# Designing a minibinder for a Chryseobacterium nucleotidyltransferase-like protein

A tryptophan, with its broad indole ring, is the most distinctive residue of the site studied here on a nucleotidyltransferase-like protein from Chryseobacterium. The binder is a 68-residue miniprotein with two helices. All structures and binding outcomes are predictions from modeling, not measurements.

Target: MLNEILKKLSEKENLVFVGSVSLMLQGFDVEPKDIDIVVTDLNNLENYTEYETDSKFSFSGKRAYILGEICIDIFIEDELPEYTTINGLKCETIFCMKRYYYIILPLVDSYWQNVIKSKLKILK

Starting binder: QEELTEEELDAMIKFLKKLAIYAIMLKDSFLDDLDVDEEEKEKAMEEFERLMETIKEKIEELEEKRKQ

Here is the predicted structure of the unmutated complex.
């Protein structure tokens, strides 16, 4: 079911997988609970059932959909992030992920710092 | 502070919007995966919201400068 959803989403040319799905596709031992994607428009995504998102995130362009039991987080940007292609699926590069984690690290308190350090340790 | 070109302002705004995306993904990962009691979750969410508010305010500041 997850793989079928990923293949269907990948039919959209201007869509890049980010987050844990990107890690899974790049060979990391993670089990995604939701699907995070970056797109430059919402074409071919109109059939999803949208659920309410916190209005505090509206400036990020985030929308959220539910497809069965899976939440799909859609981030709308002017351009796609840096990506590599794995079996036809565009996945944000590990380098890009690490860059942003290192940038956030000094901006947060010790709890979030520990979370970020744990994720960076996994990414080597 | 040096005067920023429109191109530099655009780049900084795009950077901050991407930073917000990563912060949101961290928050979602925390809420889904952790053995954390309710009080700690509330404190973590308050910290996350302050981060997002800071990012939002910086974006608005840069957009205002771009209009000038």
């Amino acid at each position: 079911m997850l793989n079928e959803i990923l293949k269907k989403l990948s039919e959209k040319e201007n869509l890049v997988f980010v987050g844990s799905v990107s890690l899974m596709l790049q060979g990391f031992d993670v089990e995604p609970k939701d699907i995070d994607i970056v797109v430059t428009d919402l074409n071919n995504l109109e059939n999803y059932t949208e659920y309410e998102t916190d209005s505090k995130f509206s400036f990020s362009g985030k929308r959220a959909y539910i497809l069965g039991e899976i939440c799909i987080d859609i981030f709308i940007e002017d351009e796609l992030p840096e990506y590599t292609t794995i079996n036809g699926l565009k996945c944000e590069t590990i380098f890009c992920m690490k860059r942003y984690y290192y940038i956030i690290l000094p901006l947060v308190d010790s709890y979030w710092q520990n979370v970020i350090k744990s994720k960076l340790k996994i990414l080597k | 502070q040096e005067e920023l070109t429109e191109e530099e302002l655009d780049a900084m705004i795009k950077f901050l919007k991407k930073l917000a995306i990563y912060a949101i993904m961290l928050k979602d990962s925390f809420l889904d995966d952790l053995d954390v009691d309710e009080e700690e979750k509330e404190k973590a969410m308050e910290e996350f919201e302050r981060l997002m508010e800071t990012i939002k305010e910086k974006i608005e500041e840069l957009e205002e400068k771009r209009k000038q």

Each trial mutates the working design, the best binder so far, and is compared with it. Mutations always refer to the binder.

## Trial 1: F15Y, L26Y, E47K

Q: How does this variant fare against the starting binder?

A: It is predicted to fare worse, and is dropped. In helix 1, binder Phe15 rests against target Tyr100 and Ile103, and Leu26 nestles among target Tyr101, Ile104, Ile116 and Lys119. In helix 2, Glu47 meets target Asp109 and Trp112. The variant cannot be placed reliably, so its contacts offer no explanation.

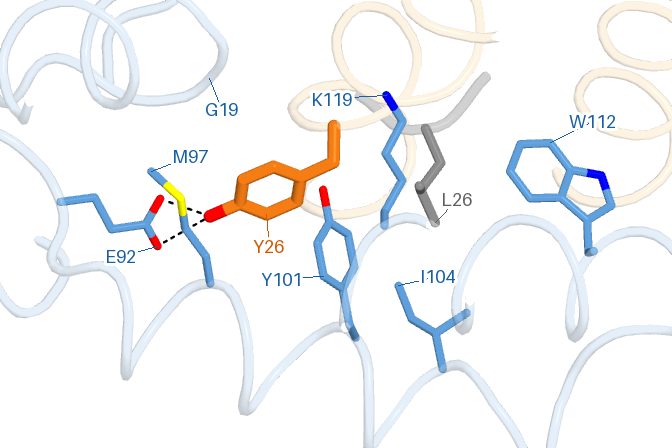
L26Y near target Tyr101, Ile104 and Lys119, with the old side chain gray, the new one orange and target residues blue. Throughout, dashed lines are the polar contacts of just the one model drawn; the text goes by what most predictions agree on, which may be fewer bonds.

## Trial 2: E47V, E49R, M52P

Q: What is the binding outcome?

A: A predicted reduction, so none is kept. Binder Glu49 originally forms a salt bridge with target Lys56, and Met52 touches target Phe57 and Phe59. The variant's placement is uncertain, but arginine could repel that lysine, and proline could disrupt helix 2.

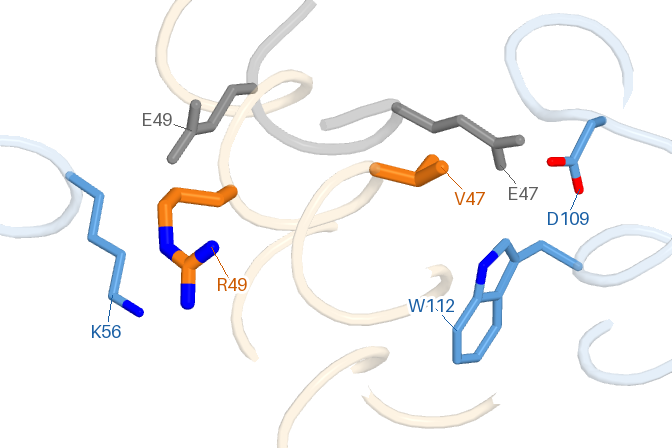
E47V and E49R with target Lys56, Asp109 and Trp112.

## Trial 3: K14H, K27Y, I59W

Q: Does this variant retain, exceed or fall short of the working design's binding?

A: It is predicted to retain it, and the working design stays. Binder position 14, in helix 1, loses its salt bridge to target Glu79. Position 27 leaves target Phe57 and the like-charged Lys62 for Trp112, while Trp59 in helix 2 still meets target Phe59. These changes may be minor or may cancel.

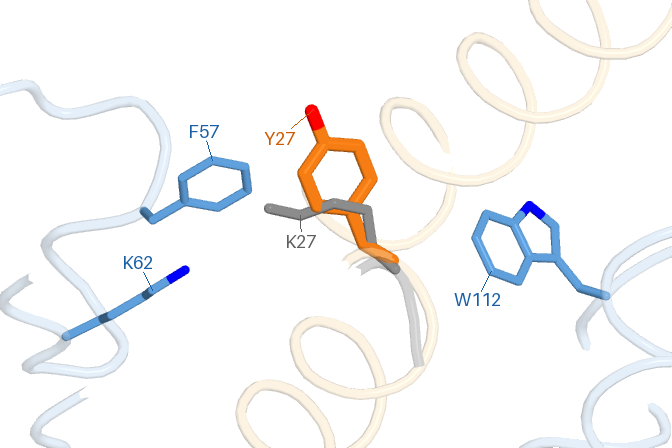
K27Y with target Phe57, Lys62 and Trp112.

## Trial 4: K18G, I21R

Q: How does this pair compare with the working design?

A: It is predicted to fare far better, and both mutations are carried forward. In helix 1, binder Ile21 offers only nonpolar contact to target Phe75 and Glu77. Arg21 keeps those neighbors, reaches target Val18 and Val38, and forms salt bridges with Glu77 and Glu92. Its long stem and charged tip seem well matched to this partly greasy, partly acidic patch. Binder Gly18 gives up most contact with target Tyr100 but may make room; the two effects cannot be separated.

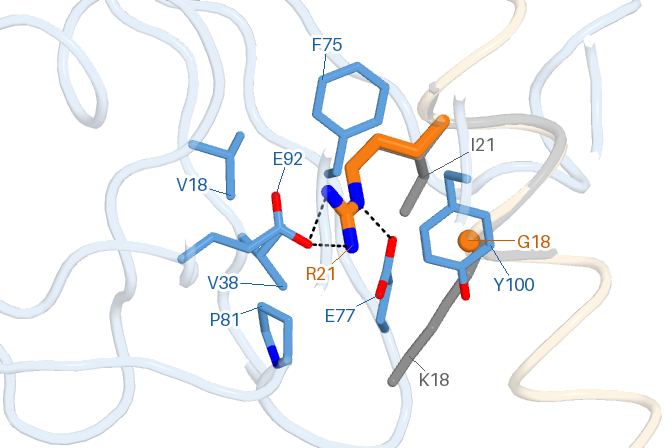
I21R and K18G with target Phe75, Glu77, Glu92 and Tyr100.

## Trial 5: L26Y, E47M

Q: What happens to binding?

A: The model predicts a reduction, and the pair is set aside. Binder Tyr26 gains target Val115 but loses Tyr101, Ile104 and Lys119, suggesting that the ring fits leucine's niche poorly. Binder Met47 avoids charge repulsion with target Asp109, yet lacks the glutamate's hydrogen bond to that residue's backbone.

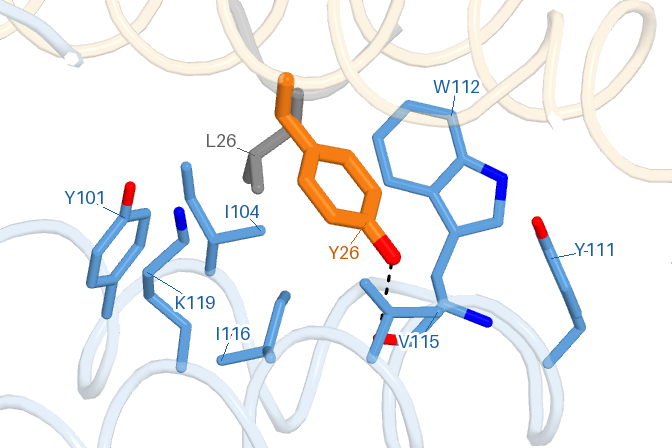
L26Y among target Tyr101, Ile104, Trp112, Val115 and Lys119.

## Trial 6: G18S, R21T

Q: Is binding retained, exceeded or reduced?

A: It is predicted to fall far short, so neither is kept. No dependable bound structure emerges. Binder Thr21 is short and neutral, so it cannot reproduce arginine's salt bridges to target Glu77 and Glu92, though Ser18 may also contribute.

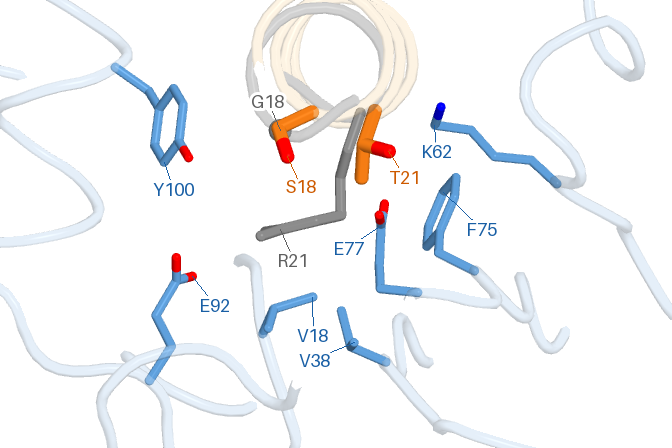
R21T and G18S with target Glu77, Glu92 and Tyr100.

## Trial 7: R21Y, K27E

Q: How does this variant fare?

A: Far worse, by prediction, and it is discarded. Binder Tyr21 still touches target Val38 and Phe75 and hydrogen-bonds to Glu92, but the salt bridges vanish. A neutral hydroxyl seems a poor substitute for the charge. Binder Glu27 removes a like-charge pairing with target Lys62 but only grazes Trp112.

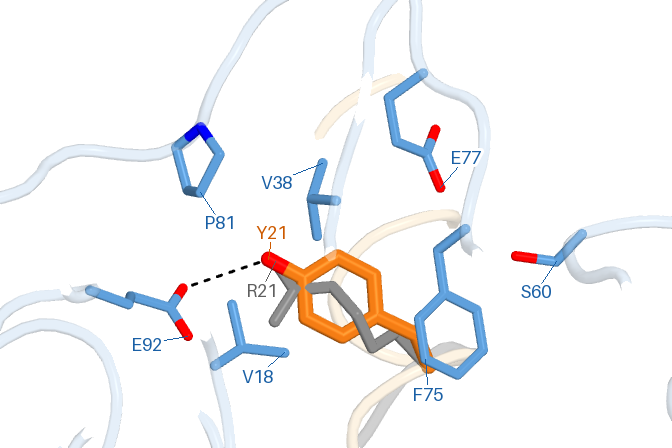
R21Y with target Val38, Phe75, Glu77 and Glu92.

## Trial 8: A20G, E47Q

Q: What is the outcome for binding?

A: A computed reduction; the working design stands. Binder position 20 only brushes target Phe59 before and after, but glycine may destabilize helix 1. Binder Gln47 sheds the repulsion with target Asp109, along with the backbone hydrogen bond and the contact with Trp112.

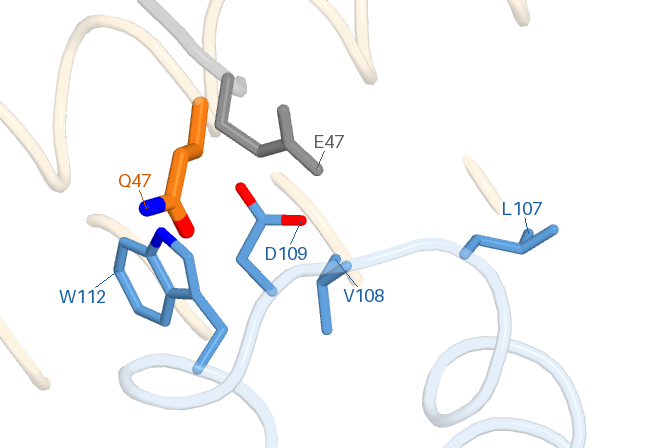
E47Q beside target Asp109 and Trp112.

## Trial 9: I24Y, M52Y

Q: Does this pair match, exceed or fall short of the working design?

A: Its predicted binding falls short, and it is dropped. In helix 1, binder Tyr24 keeps target Phe75 and trades Lys62 for Phe57 and Asp73. Binder Tyr52 keeps target Phe57 but exchanges Phe59 for Lys56. Rigid rings may fit this aromatic surface less well than the aliphatic originals.

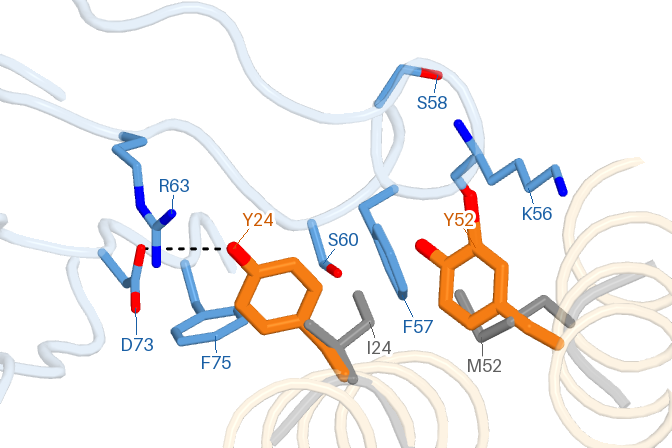
I24Y and M52Y with target Lys56, Phe57, Asp73 and Phe75.

## Trial 10: L19M, F30V, D32Q

Q: How does this variant compare?

A: It is predicted to fare better, and all three helix 1 mutations join the working design. Binder Asp32 sits near the like-charged target Asp34, whereas Gln32 hydrogen-bonds to it, a plausible gain. Binder Met19 keeps target Tyr100 and swaps Ile104 for Ile103. The smaller Val30 still reaches target Tyr111, Trp112 and Val115. No mutation can be credited alone.

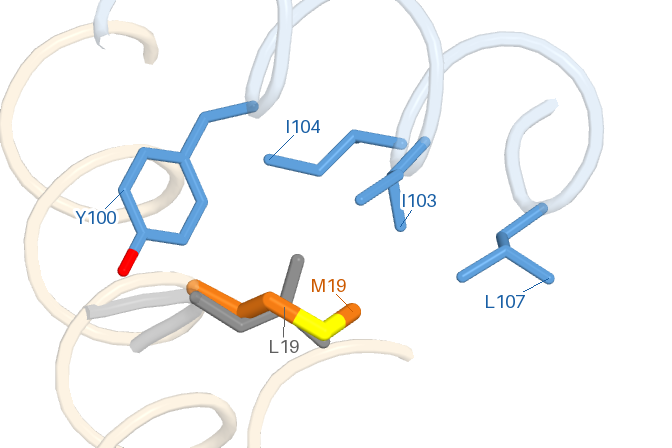
L19M with target Tyr100, Ile103 and Ile104.

## Trial 11: F15T, Y22T

Q: What is the binding outcome?

A: A predicted improvement, and both are carried forward. Binder Thr15 largely withdraws from target Tyr100 and Ile103. At binder position 22, threonine loses tyrosine's hydrogen bond to target Glu92 but keeps Tyr100 and Tyr101 and adds Ile104. Binder Met25 also gains target Val18 and Gly19, so removing the rings may let helix 1 settle more snugly.

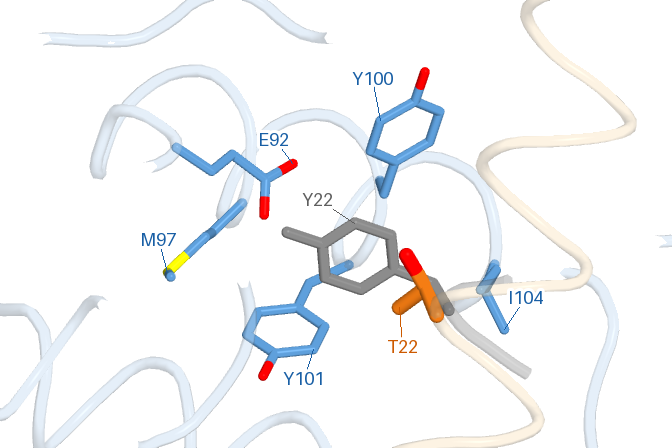
Y22T with target Glu92, Tyr100, Tyr101 and Ile104.

## Trial 12: R21Q, V36L, F48M

Q: Does this variant retain, exceed or fall short of the current binding?

A: It is predicted to fall short and is not kept. Binder Gln21 hydrogen-bonds to target Glu77 but loses the salt bridges and Val38, a likely cost. Leu36, in the binder's loop, presses closer to target Tyr111, and Met48 in helix 2 adds target Trp112 to its Phe57 contact, evidently without compensating.

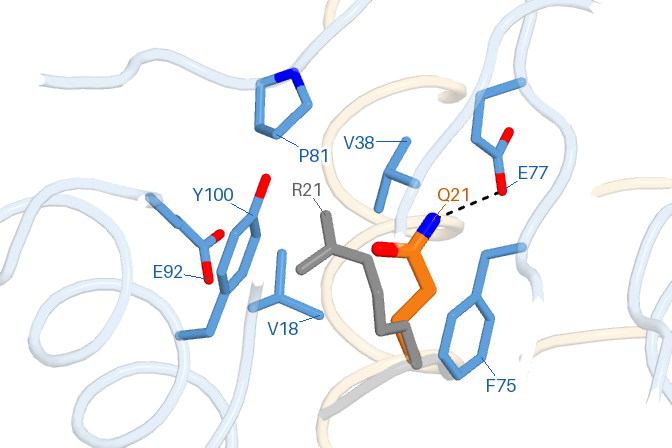
R21Q with target Val38, Phe75, Glu77 and Glu92.

## Trial 13: K14R, E47K, E49Q

Q: How does this combination fare?

A: Worse in the model, so it is set aside. Binder Arg14 preserves the salt bridge to target Glu79. Binder Lys47 turns repulsion with target Asp109 into a salt bridge but loses the backbone hydrogen bond, and Gln49 gives up the bridge to target Lys56. Those losses may outweigh the new charge pair.

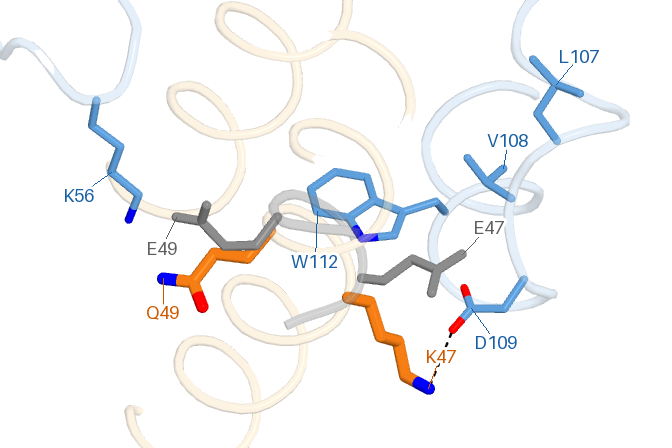
E47K and E49Q with target Lys56, Asp109 and Trp112.

## Trial 14: A20T, M25K, K56Y

Q: What do these mutations do to binding?

A: They bring a large predicted reduction and are discarded. Binder Lys25 forms salt bridges with target Asp34, Asp36 and Asp73, but abandons methionine's contacts with Val18, Gly19 and Phe75. Gln32 also loses its hydrogen bond to target Asp34. Nonpolar contact may be worth more here than charge pairing. Binder Thr20 stays peripheral, while Tyr56 keeps target Phe59 and adds a hydrogen bond to the Ser58 backbone.

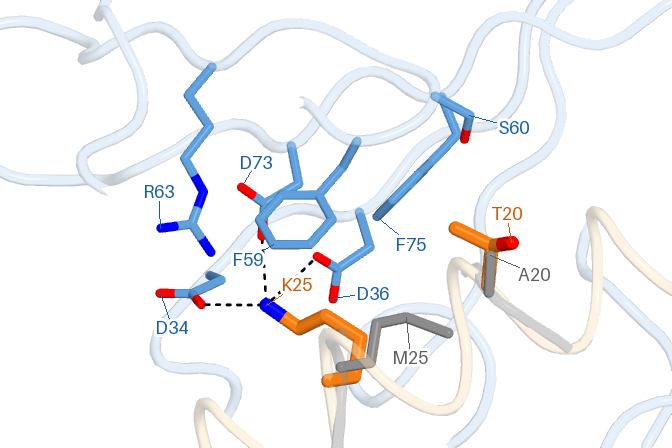
M25K and A20T with target Asp34, Asp36, Ser60, Asp73 and Phe75.

## Trial 15: G18Y, R21H, V30W

Q: Is binding retained, exceeded or reduced?

A: It is expected to fall far short, and none is kept. Binder Tyr18 gains target Val38, Pro81 and a hydrogen bond to the Glu79 backbone. Binder His21 hydrogen-bonds to target Glu77 and the Ser60 backbone, but makes no salt bridge. Trp30 leaves target Trp112 and Val115 for Tyr111. Losing arginine is a likely cause, perhaps compounded by bulk.

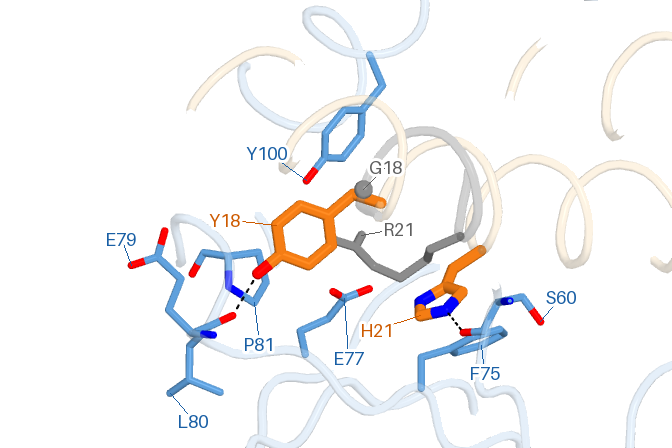
R21H and G18Y with target Ser60, Glu77, Pro81 and Tyr100.

## Trial 16: K14Y, D28V, I59Y

Q: How does this variant compare with the working design?

A: It is predicted to fare about equally, so nothing changes. Binder Tyr14 touches target Glu79 without a salt bridge, Val28 removes repulsion with target Asp34 and Asp73, and Tyr59 stays against target Phe59. Together with trial 3, this suggests that binder positions 14 and 59 are tolerant.

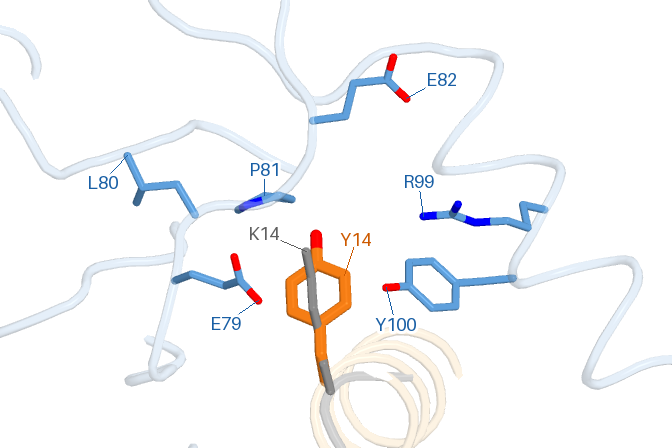
K14Y with target Glu79, Leu80 and Pro81.

## Trial 17: I24V, K27F, E47D

Q: What is the outcome here?

A: A large computed reduction, and the set is dropped. Binder Val24 loses target Lys62, while Phe27 leans more fully on target Trp112. Binder Asp47 keeps the repulsion with target Asp109 but loses the backbone hydrogen bond and Trp112. Shortening these side chains may leave useful partners out of reach.

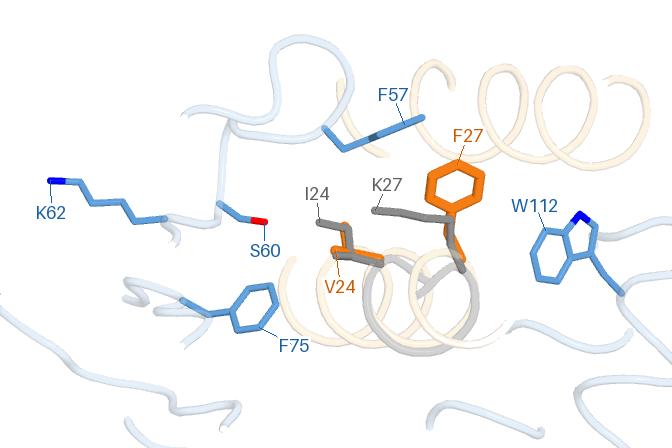
I24V and K27F with target Phe57, Lys62, Phe75 and Trp112.

## Trial 18: R21N, L26A, K56I

Q: Does this variant retain, exceed or fall short of the working design's binding?

A: It is predicted to fall far short and is not kept. Its position on the target is unresolved. Binder Asn21 lacks arginine's charge and reach, and Ala26 probably underfills the niche by target Tyr101 and Trp112. The effect of replacing binder Lys56, which lies against target Phe59, is unclear.

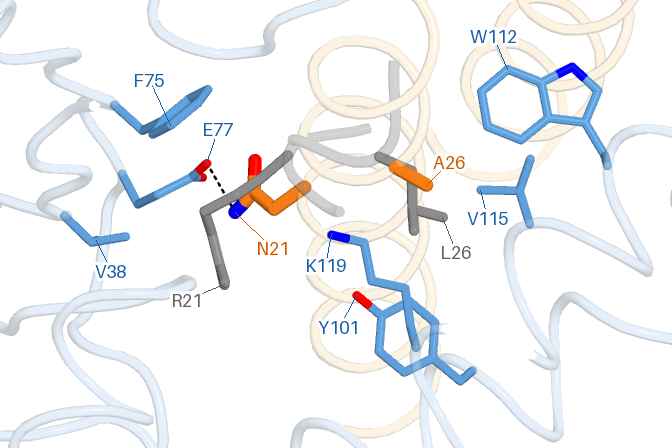
R21N and L26A with target Glu77, Tyr101, Trp112 and Lys119.

## What this target wants from a binder

The best design comes from trial 11 and carries F15T, K18G, L19M, I21R, Y22T, F30V and D32Q. It is predicted to bind far better than the start, with a confidently modeled interface.

Final binder: QEELTEEELDAMIKTLKGMARTAIMLKDSVLQDLDVDEEEKEKAMEEFERLMETIKEKIEELEEKRKQ

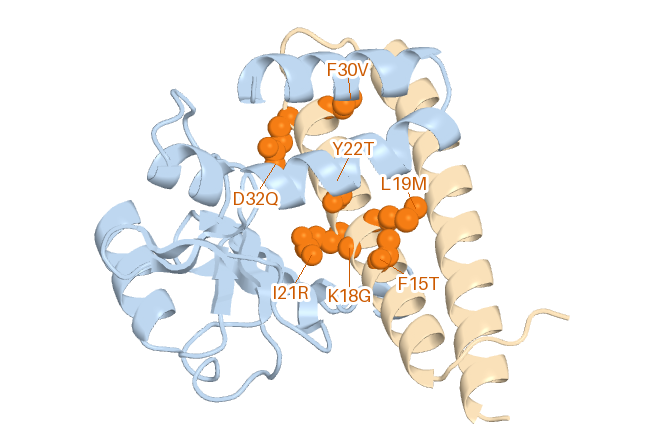
The final complex, with the target pale blue, the binder pale orange and side chains that differ from the start as orange spheres.

Because mutations come in groups, single-position preferences are inferences. The predictions most clearly favor arginine at binder position 21, lying along target Val38 and Phe75 and pairing with Glu77 and Glu92. Every variant that replaces it does worse.

Elsewhere on helix 1, they favor small residues at 15, 18 and 22, and aliphatic ones at Met19, Ile24, Met25, Leu26 and Val30 to cover the target's nonpolar patches. Neutral Gln32 appears to suit target Asp34.

On binder helix 2, they favor Glu47 for its hydrogen bond to the target Asp109 backbone despite the like charge, Glu49 opposite target Lys56, and Met52 against target Phe57 and Phe59. Binder positions 14 and 59 appear to allow variety.

The predictions argue against tyrosine at 24, 26 or 52, shortening 24, 26 or 47, proline within a helix, and trading the nonpolar contacts of Met25 for salt bridges.